Researcher: The target is glyoxalase from the Terrabacteria group.

Target sequence: MDHAVVHFEIVGDDPEALAQFYTELLGWKIEKMPGFTDYWAIDTGGEGPMGGMMKREAPQQTGLNYVAVEDVEGYAAKAVELGGQMVMGKTEVQGMGWFCVIIDPQGNPFGIWQCMEQQGCCCGCDTE

Starting binder: QNGAAIFAALTRRYVQHGLSSEEFFSGSPVLKYEDNKYKPVPATPEEKEERKESFDFLKRRAR

Co-folded model of the target and the binder:
Amino acid sequence: MDHAVVHFEIVGDDPEALAQFYTELLGWKIEKMPGFTDYWAIDTGGEGPMGGMMKREAPQQTGLNYVAVEDVEGYAAKAVELGGQMVMGKTEVQGMGWFCVIIDPQGNPFGIWQCMEQQGCCCGCDTE
Amino acid sequence: QNGAAIFAALTRRYVQHGLSSEEFFSGSPVLKYEDNKYKPVPATPEEKEERKESFDFLKRRAR
Repeated sequence: MDHAVVHFEIVGDDPEALAQFYTELLGWKIEKMPGFTDYWAIDTGGEGPMGGMMKREAPQQTGLNYVAVEDVEGYAAKAVELGGQMVMGKTEVQGMGWFCVIIDPQGNPFGIWQCMEQQGCCCGCDTE
Repeated sequence: QNGAAIFAALTRRYVQHGLSSEEFFSGSPVLKYEDNKYKPVPATPEEKEERKESFDFLKRRAR
């Protein structure tokens, strides 16, 4: 498995203005998602991952990158051995997978994501 | 698909407000901005429908 970034977040004090900035600069398609309360989905138009944009709720809050891994528990334990800290333990995303949140040794938070299906390409499985 | 990681981010947001993954997927409560902060509030039927449409949209894009 490539340990690629599979989701990224951007936070801002004024997400509508920030969305306009990125759209004008990069041509990203950024759409506010009705019913999710101040959440915007980012489509870069390329082969890269989707992103999300949301309002900053705390002064130090930054967006996280999420990295795909085979096993969130194993990688979280290894991250701690390497000098990181687990901030949010293994959390189920109903029917889709699990994630953890880790802070690296220099204080940068990021997420790790495990797809529930074990056969490589079947992440976030549809049950149909 | 690893595209489903967007739902990890959305679930994390719920957990940060004292809610659960189950509450996120049920569609209620929703977060509303009141008194300079987000508060969980029971969803109206219309809000549940909007949320379901957005959820289905993201799920298709996450494939």

Modeller: Every structure here, and every gain, loss or lack of change, is computed rather than measured.

Researcher: What do Leu58Ala and Arg61Ser, both in the binder's third helix, do?

Modeller: Predicted binding is greatly reduced. Leu58 rests against target Met33 and Phe36, while Arg61 touches target Met50 and forms salt bridges with Glu31 and Asp43. Neither short replacement holds a contact, which probably explains the drop, though their shares cannot be separated. The starting binder remains the working design.

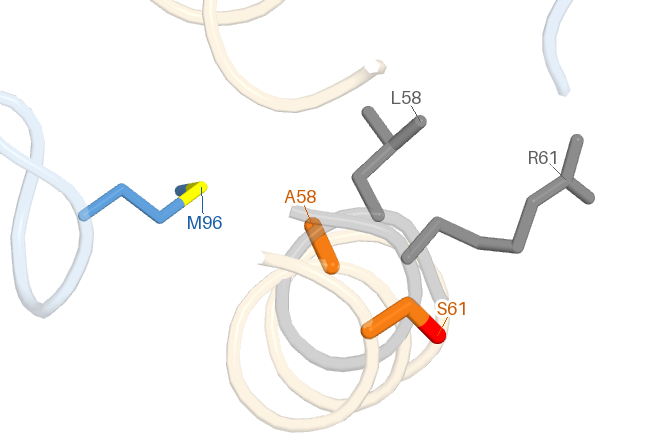
Leu58Ala and Arg61Ser with target Met96, the old binder overlaid on the new pose, showing old side chains in gray, new ones in orange and target residues in blue. Only one of the repeated predictions is pictured each time, with dashes for its possible hydrogen bonds; some don't hold up in repeat predictions, and the text doesn't count them.

Researcher: What about Ser21Tyr, in the second helix?

Modeller: Predicted affinity is lower. Serine hydrogen-bonds to the backbone of target Glu92, whereas tyrosine only grazes that residue. The ring likely carries its hydroxyl too far out to make the same bond.

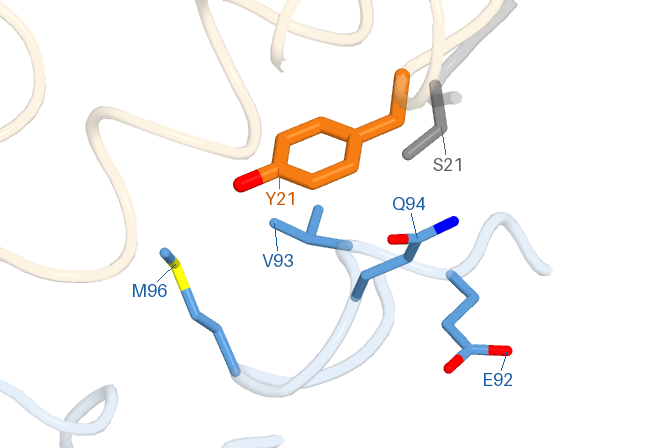
Ser21Tyr beside target Glu92, Val93, Gln94 and Met96.

Researcher: And Phe55Glu in the third helix, with Arg63Lys at the C-terminus?

Modeller: Predicted binding is essentially unchanged, and neither is adopted. Position 55 gives up most of its packing against target Phe36, and position 63 loses a faint contact with target Asp126. The contacts don't explain why losing the ring costs so little.

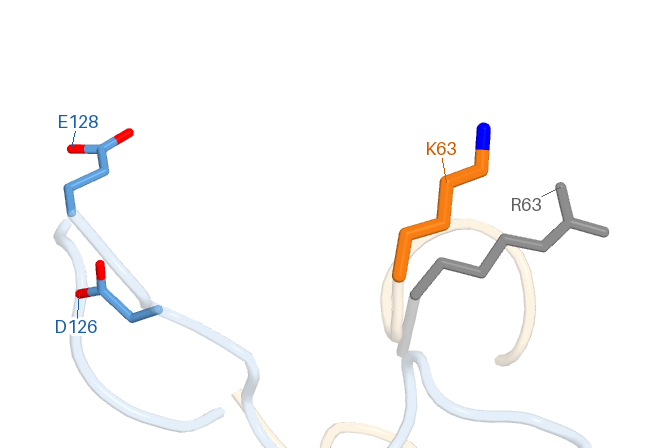
Arg63Lys with target Asp126 and Glu128.

Researcher: How does Gln1Met, at the N-terminus, fare?

Modeller: It leaves predicted affinity about the same, so Gln1 stays. Packing and a backbone hydrogen bond with target Cys123 give way to glancing contacts with that and nearby cysteines, suggesting a weak anchor point.

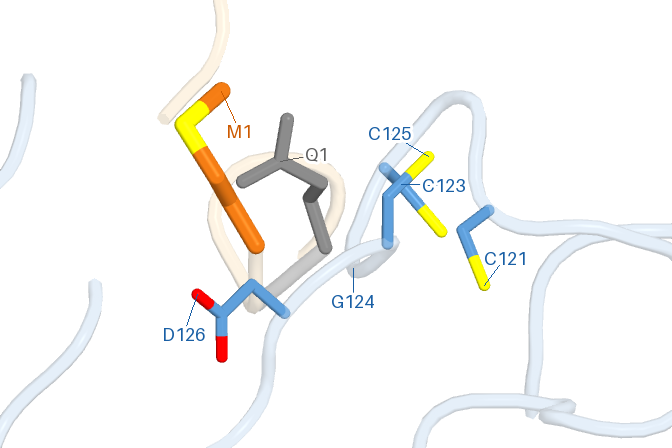
Gln1Met near target Cys121, Cys123 and Cys125.

Researcher: Suppose Gln1Tyr comes with Arg51Glu in the third helix?

Modeller: That pair reduces predicted binding. Tyr1 loses the bond to target Cys123. Glu51 still lies against target Gly35 and Phe36 but cannot donate arginine's hydrogen bond to the Gly35 backbone. Since position 1 tolerates methionine, position 51 is the likelier cause, though this design doesn't isolate it.

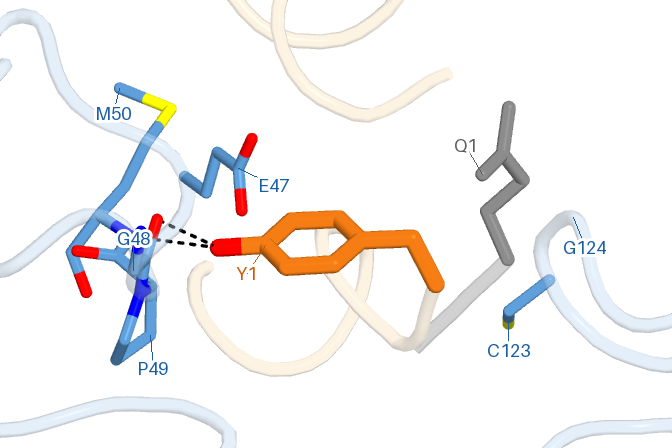
Gln1Tyr with target Glu47, Pro49 and Cys123, the old binder overlaid on the new pose.

Researcher: What happens with Leu31Ser, in the first strand?

Modeller: There is no clear change in predicted binding. Serine loses leucine's packing against target Thr37 but keeps the backbone hydrogen bond, which needs no particular side chain. New contacts from binder Arg13 may offset the loss. The working design keeps Leu31.

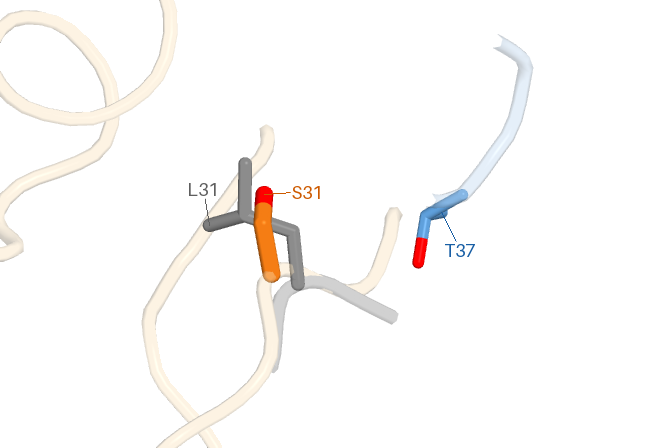
Leu31Ser beside target Thr37.

Researcher: And Ser54Gly, in the third helix?

Modeller: Predicted binding is improved, and this becomes the working design. Serine touches target Met33, Pro34 and Phe36 and hydrogen-bonds to the Pro34 backbone, while glycine hardly reaches that loop. However, binder Tyr14 now packs against target Phe36 and bonds to its backbone. Removing the side chain may let the loop settle against the first helix.

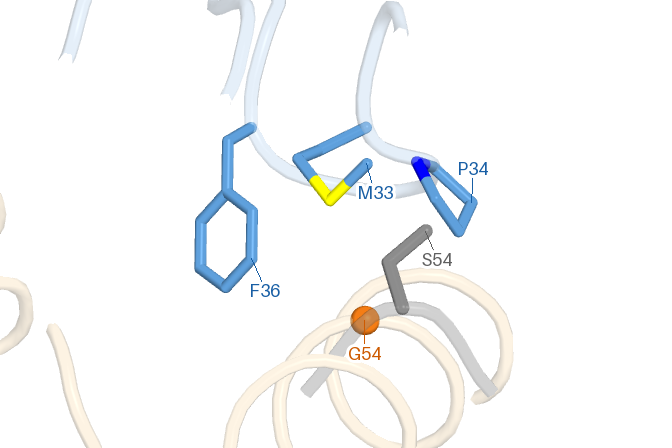
Ser54Gly with target Met33, Pro34 and Phe36.

Researcher: On that background, what do Ala8Leu in the first helix and Tyr38Lys in the second strand do?

Modeller: Predicted affinity is much lower. Leu8 adds target His7 and Tyr66 to alanine's contacts with Phe99 and Trp113, but binder Ala5 and Ile6 lose packing, as though the bulk displaces the helix. Lys38 forms a salt bridge with target Glu57 and a bond to the Thr37 backbone, yet loses tyrosine's contacts with Asp38 and Lys55. Either substitution could be responsible.

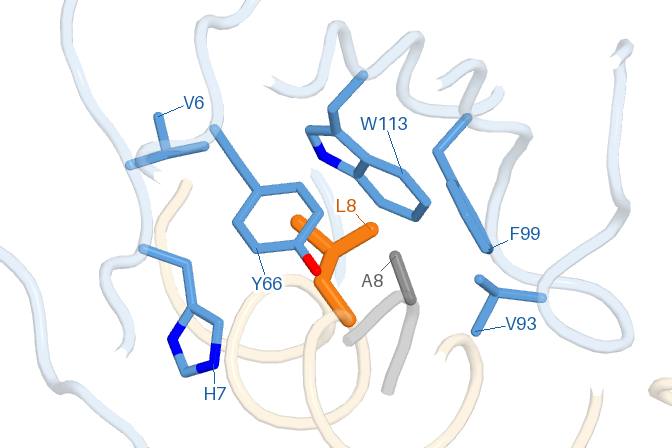
Ala8Leu among target His7, Tyr66, Phe99 and Trp113.

Researcher: What about Phe57Leu with Ala62Leu, both in the third helix?

Modeller: Together they give higher predicted affinity, and both join Gly54 in the working design. Phe57 has no lasting contact in the Gly54 design, whereas Leu57 meets the nonpolar ring of target Pro34. Position 62 engages the target neither before nor after. The new packing is a plausible reason, but neither substitution appears alone.

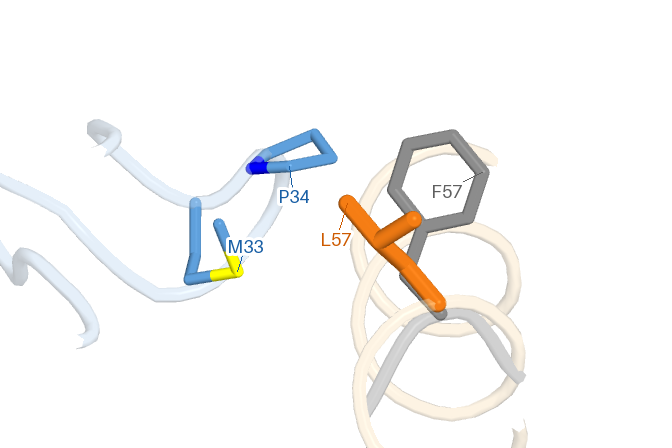
Phe57Leu beside target Met33 and Pro34.

Researcher: How do Asn2Gln in the first helix and Lys59Val in the third compare with that?

Modeller: They reduce predicted binding. Position 2 keeps its contact with target Val6, and position 59 loses only a fleeting one with target Met96, so the contacts explain little. Valine's poor fit to helices might contribute.

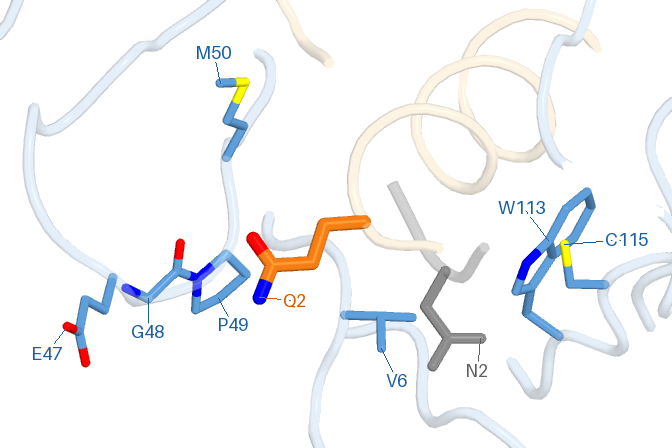
Asn2Gln with target Val6, Met50, Trp113 and Cys115.

Researcher: And Asn2Asp with Leu57Met?

Modeller: Predicted affinity is lower than for the working design. Asp2 leaves target Val6 and only brushes Cys123, while Met57 reaches target Met33 as well as Pro34. A charge may be unwelcome beside the nonpolar valine, although the methionine cannot be cleared of a role.

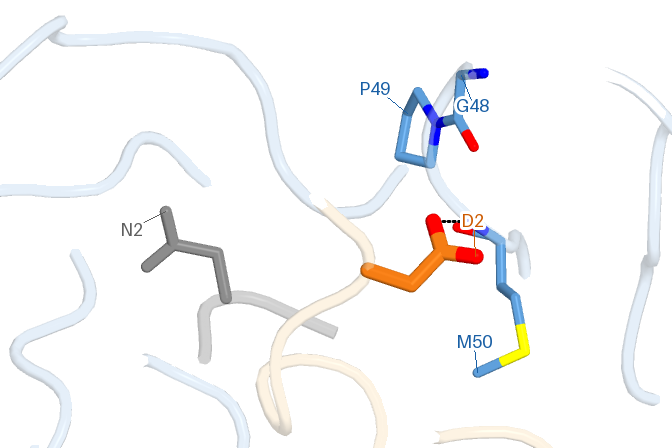
Asn2Asp with target Gly48, Pro49 and Met50, the old binder overlaid on the new pose.

Researcher: What does Tyr14Val do in the first helix?

Modeller: Predicted binding is reduced. Tyrosine both lies against target Phe36 and hydrogen-bonds to its backbone. Valine, short and without a hydroxyl, does neither. This supports the idea that Gly54 helps by bringing Tyr14 into play.

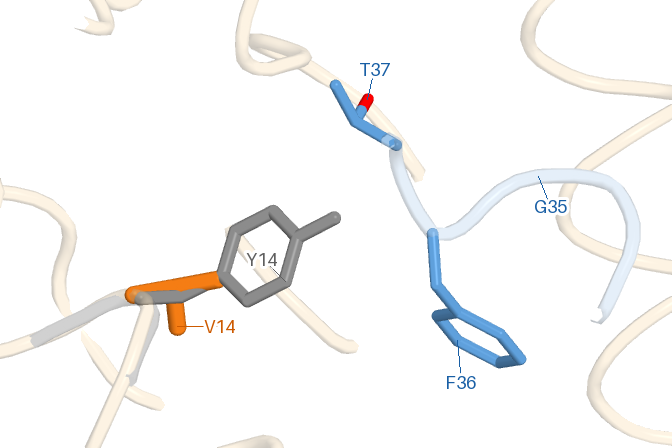
Tyr14Val with target Gly35, Phe36 and Thr37.

Researcher: And Ile6Phe, in the same helix?

Modeller: This design has lower predicted affinity. Phenylalanine keeps isoleucine's contacts with target His7 and Tyr39 and adds Ala41, Met50 and Gly51. The contacts alone don't account for the decline, but the rigid ring may crowd a site that suits isoleucine.

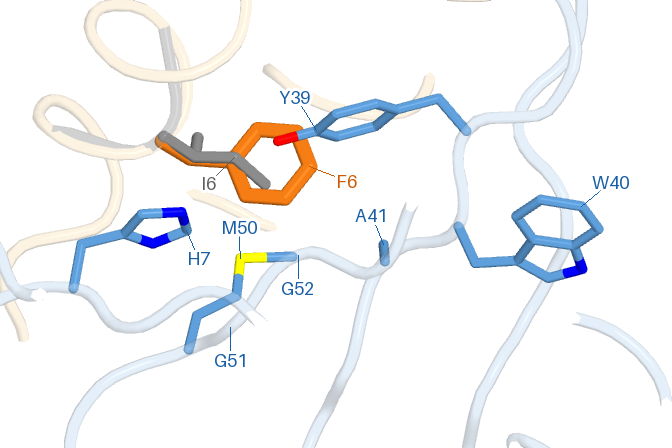
Ile6Phe among target His7, Tyr39, Ala41 and Met50.

Researcher: What about its neighbor, Phe7Tyr?

Modeller: Predicted binding is sharply reduced. Both rings sit against target Met96, but binder Tyr14 loses its hold on target Phe36, even as a few contacts form elsewhere. The added hydroxyl may be hard to accommodate in nonpolar surroundings, shifting how the binder sits.

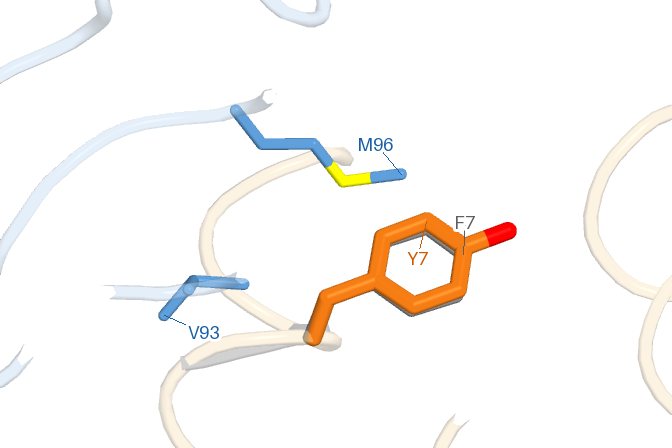
Phe7Tyr beside target Val93 and Met96.

Researcher: Suppose Phe25Leu, in the second helix, is paired with Gly54Ser?

Modeller: The result is far lower predicted affinity. Leu25 keeps target Gln94 but loses Val93. Ser54 regains its bond to the target Pro34 backbone, while binder Tyr14 stops packing against target Phe36. That fits the earlier preference for glycine, though the smaller side chain at 25 may also matter.

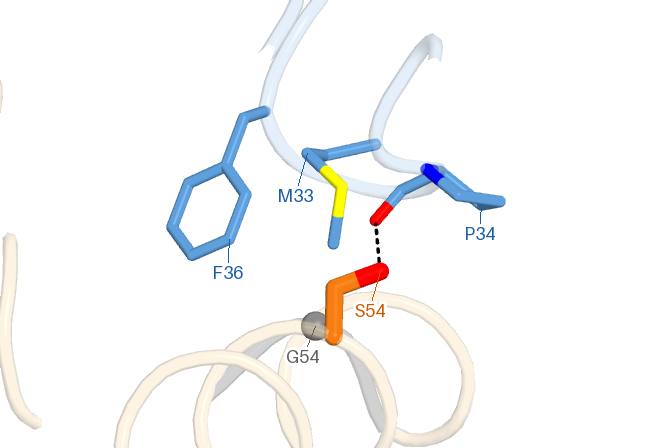
Gly54Ser with target Met33, Pro34 and Phe36.

Researcher: How does Leu10Trp fare, in the first helix?

Modeller: It greatly reduces predicted binding. Tryptophan adds target Thr37 to leucine's contacts with Phe36 and Tyr39, but binder Arg13 and Tyr14 both lose their hydrogen bonds to the target Phe36 backbone. The large ring probably wedges the loop away from them.

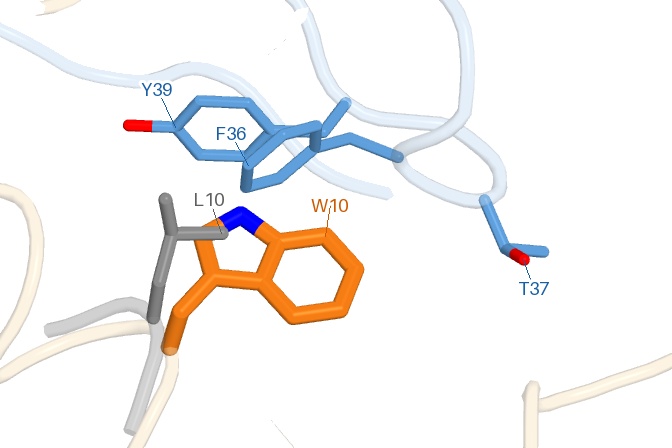
Leu10Trp beside target Phe36, Thr37 and Tyr39.

Researcher: And Arg51Ile, in the third helix?

Modeller: Predicted affinity is lower. Isoleucine retains the packing against target Gly35 and Phe36 but, like glutamate earlier, loses the hydrogen bond to the Gly35 backbone. Binder Tyr14 also loses its packing with target Phe36. Nonpolar contact alone seems insufficient at position 51.

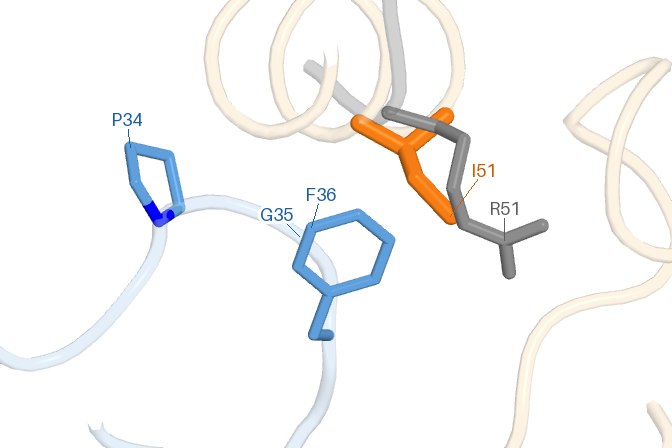
Arg51Ile with target Pro34, Gly35 and Phe36.

Researcher: What do Phe25Tyr and Gly54Leu do together?

Modeller: Predicted binding is much reduced. Tyr25 preserves the contacts with target Val93 and Gln94. Leu54 presses against target Met33 and Pro34, where glycine leaves room, and binder Arg13 and Tyr14 lose their bonds to the target Phe36 backbone. Bulk at 54 may again disturb the loop, but the pair leaves that unproven.

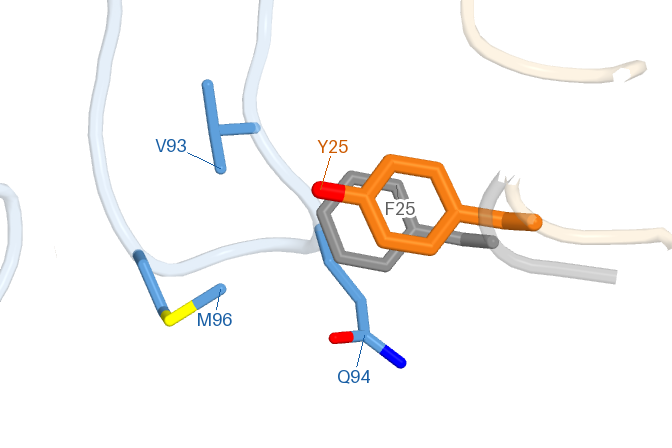
Phe25Tyr beside target Val93, Gln94 and Met96.

Researcher: Which design is best overall?

Modeller: The working design carrying Ser54Gly, Phe57Leu and Ala62Leu, whose predicted binding is greatly improved over the start, with a confidently modelled interface.

Its sequence: QNGAAIFAALTRRYVQHGLSSEEFFSGSPVLKYEDNKYKPVPATPEEKEERKEGFDLLKRRLR

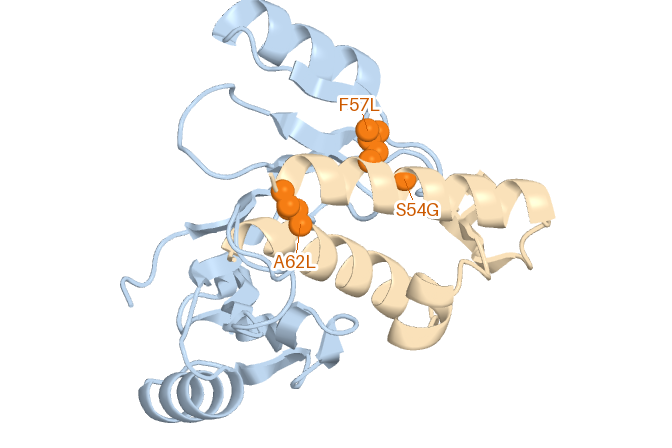
The whole final complex, with the target pale blue, the binder pale orange and the side chains that differ from the start as orange spheres.

Researcher: So what does this target want from a binder?

Modeller: The predictions favor a close grip on the target loop from Met33 to Thr37. Binder Arg13, Tyr14 and Arg51 offer long hydrogen-bond donors to its backbone, and leucines at 10, 57 and 58 cover its nonpolar side chains. Glycine at binder position 54 appears to leave the loop room to settle.

Along the first helix, they favor Ile6 against target His7 and Tyr39, phenylalanine at 7 against target Met96, and probably a small residue at 8 against target Phe99 and Trp113. In the second helix, a short polar Ser21 suits the target Glu92 backbone. Binder Asn2, Phe25, Tyr38, Leu58 and Arg61 look worth keeping, though that evidence comes from paired substitutions. The salt bridge from binder Arg12 to target Glu9 is present but untested.

The predictions argue against larger aromatic residues at binder positions 6, 10 and 21, a hydroxyl at 7, added bulk at 54, and removing the donors at 14 and 51. Extra contacts from a bigger side chain repeatedly come with lower predicted affinity, especially when the bonds to the target Phe36 backbone are lost.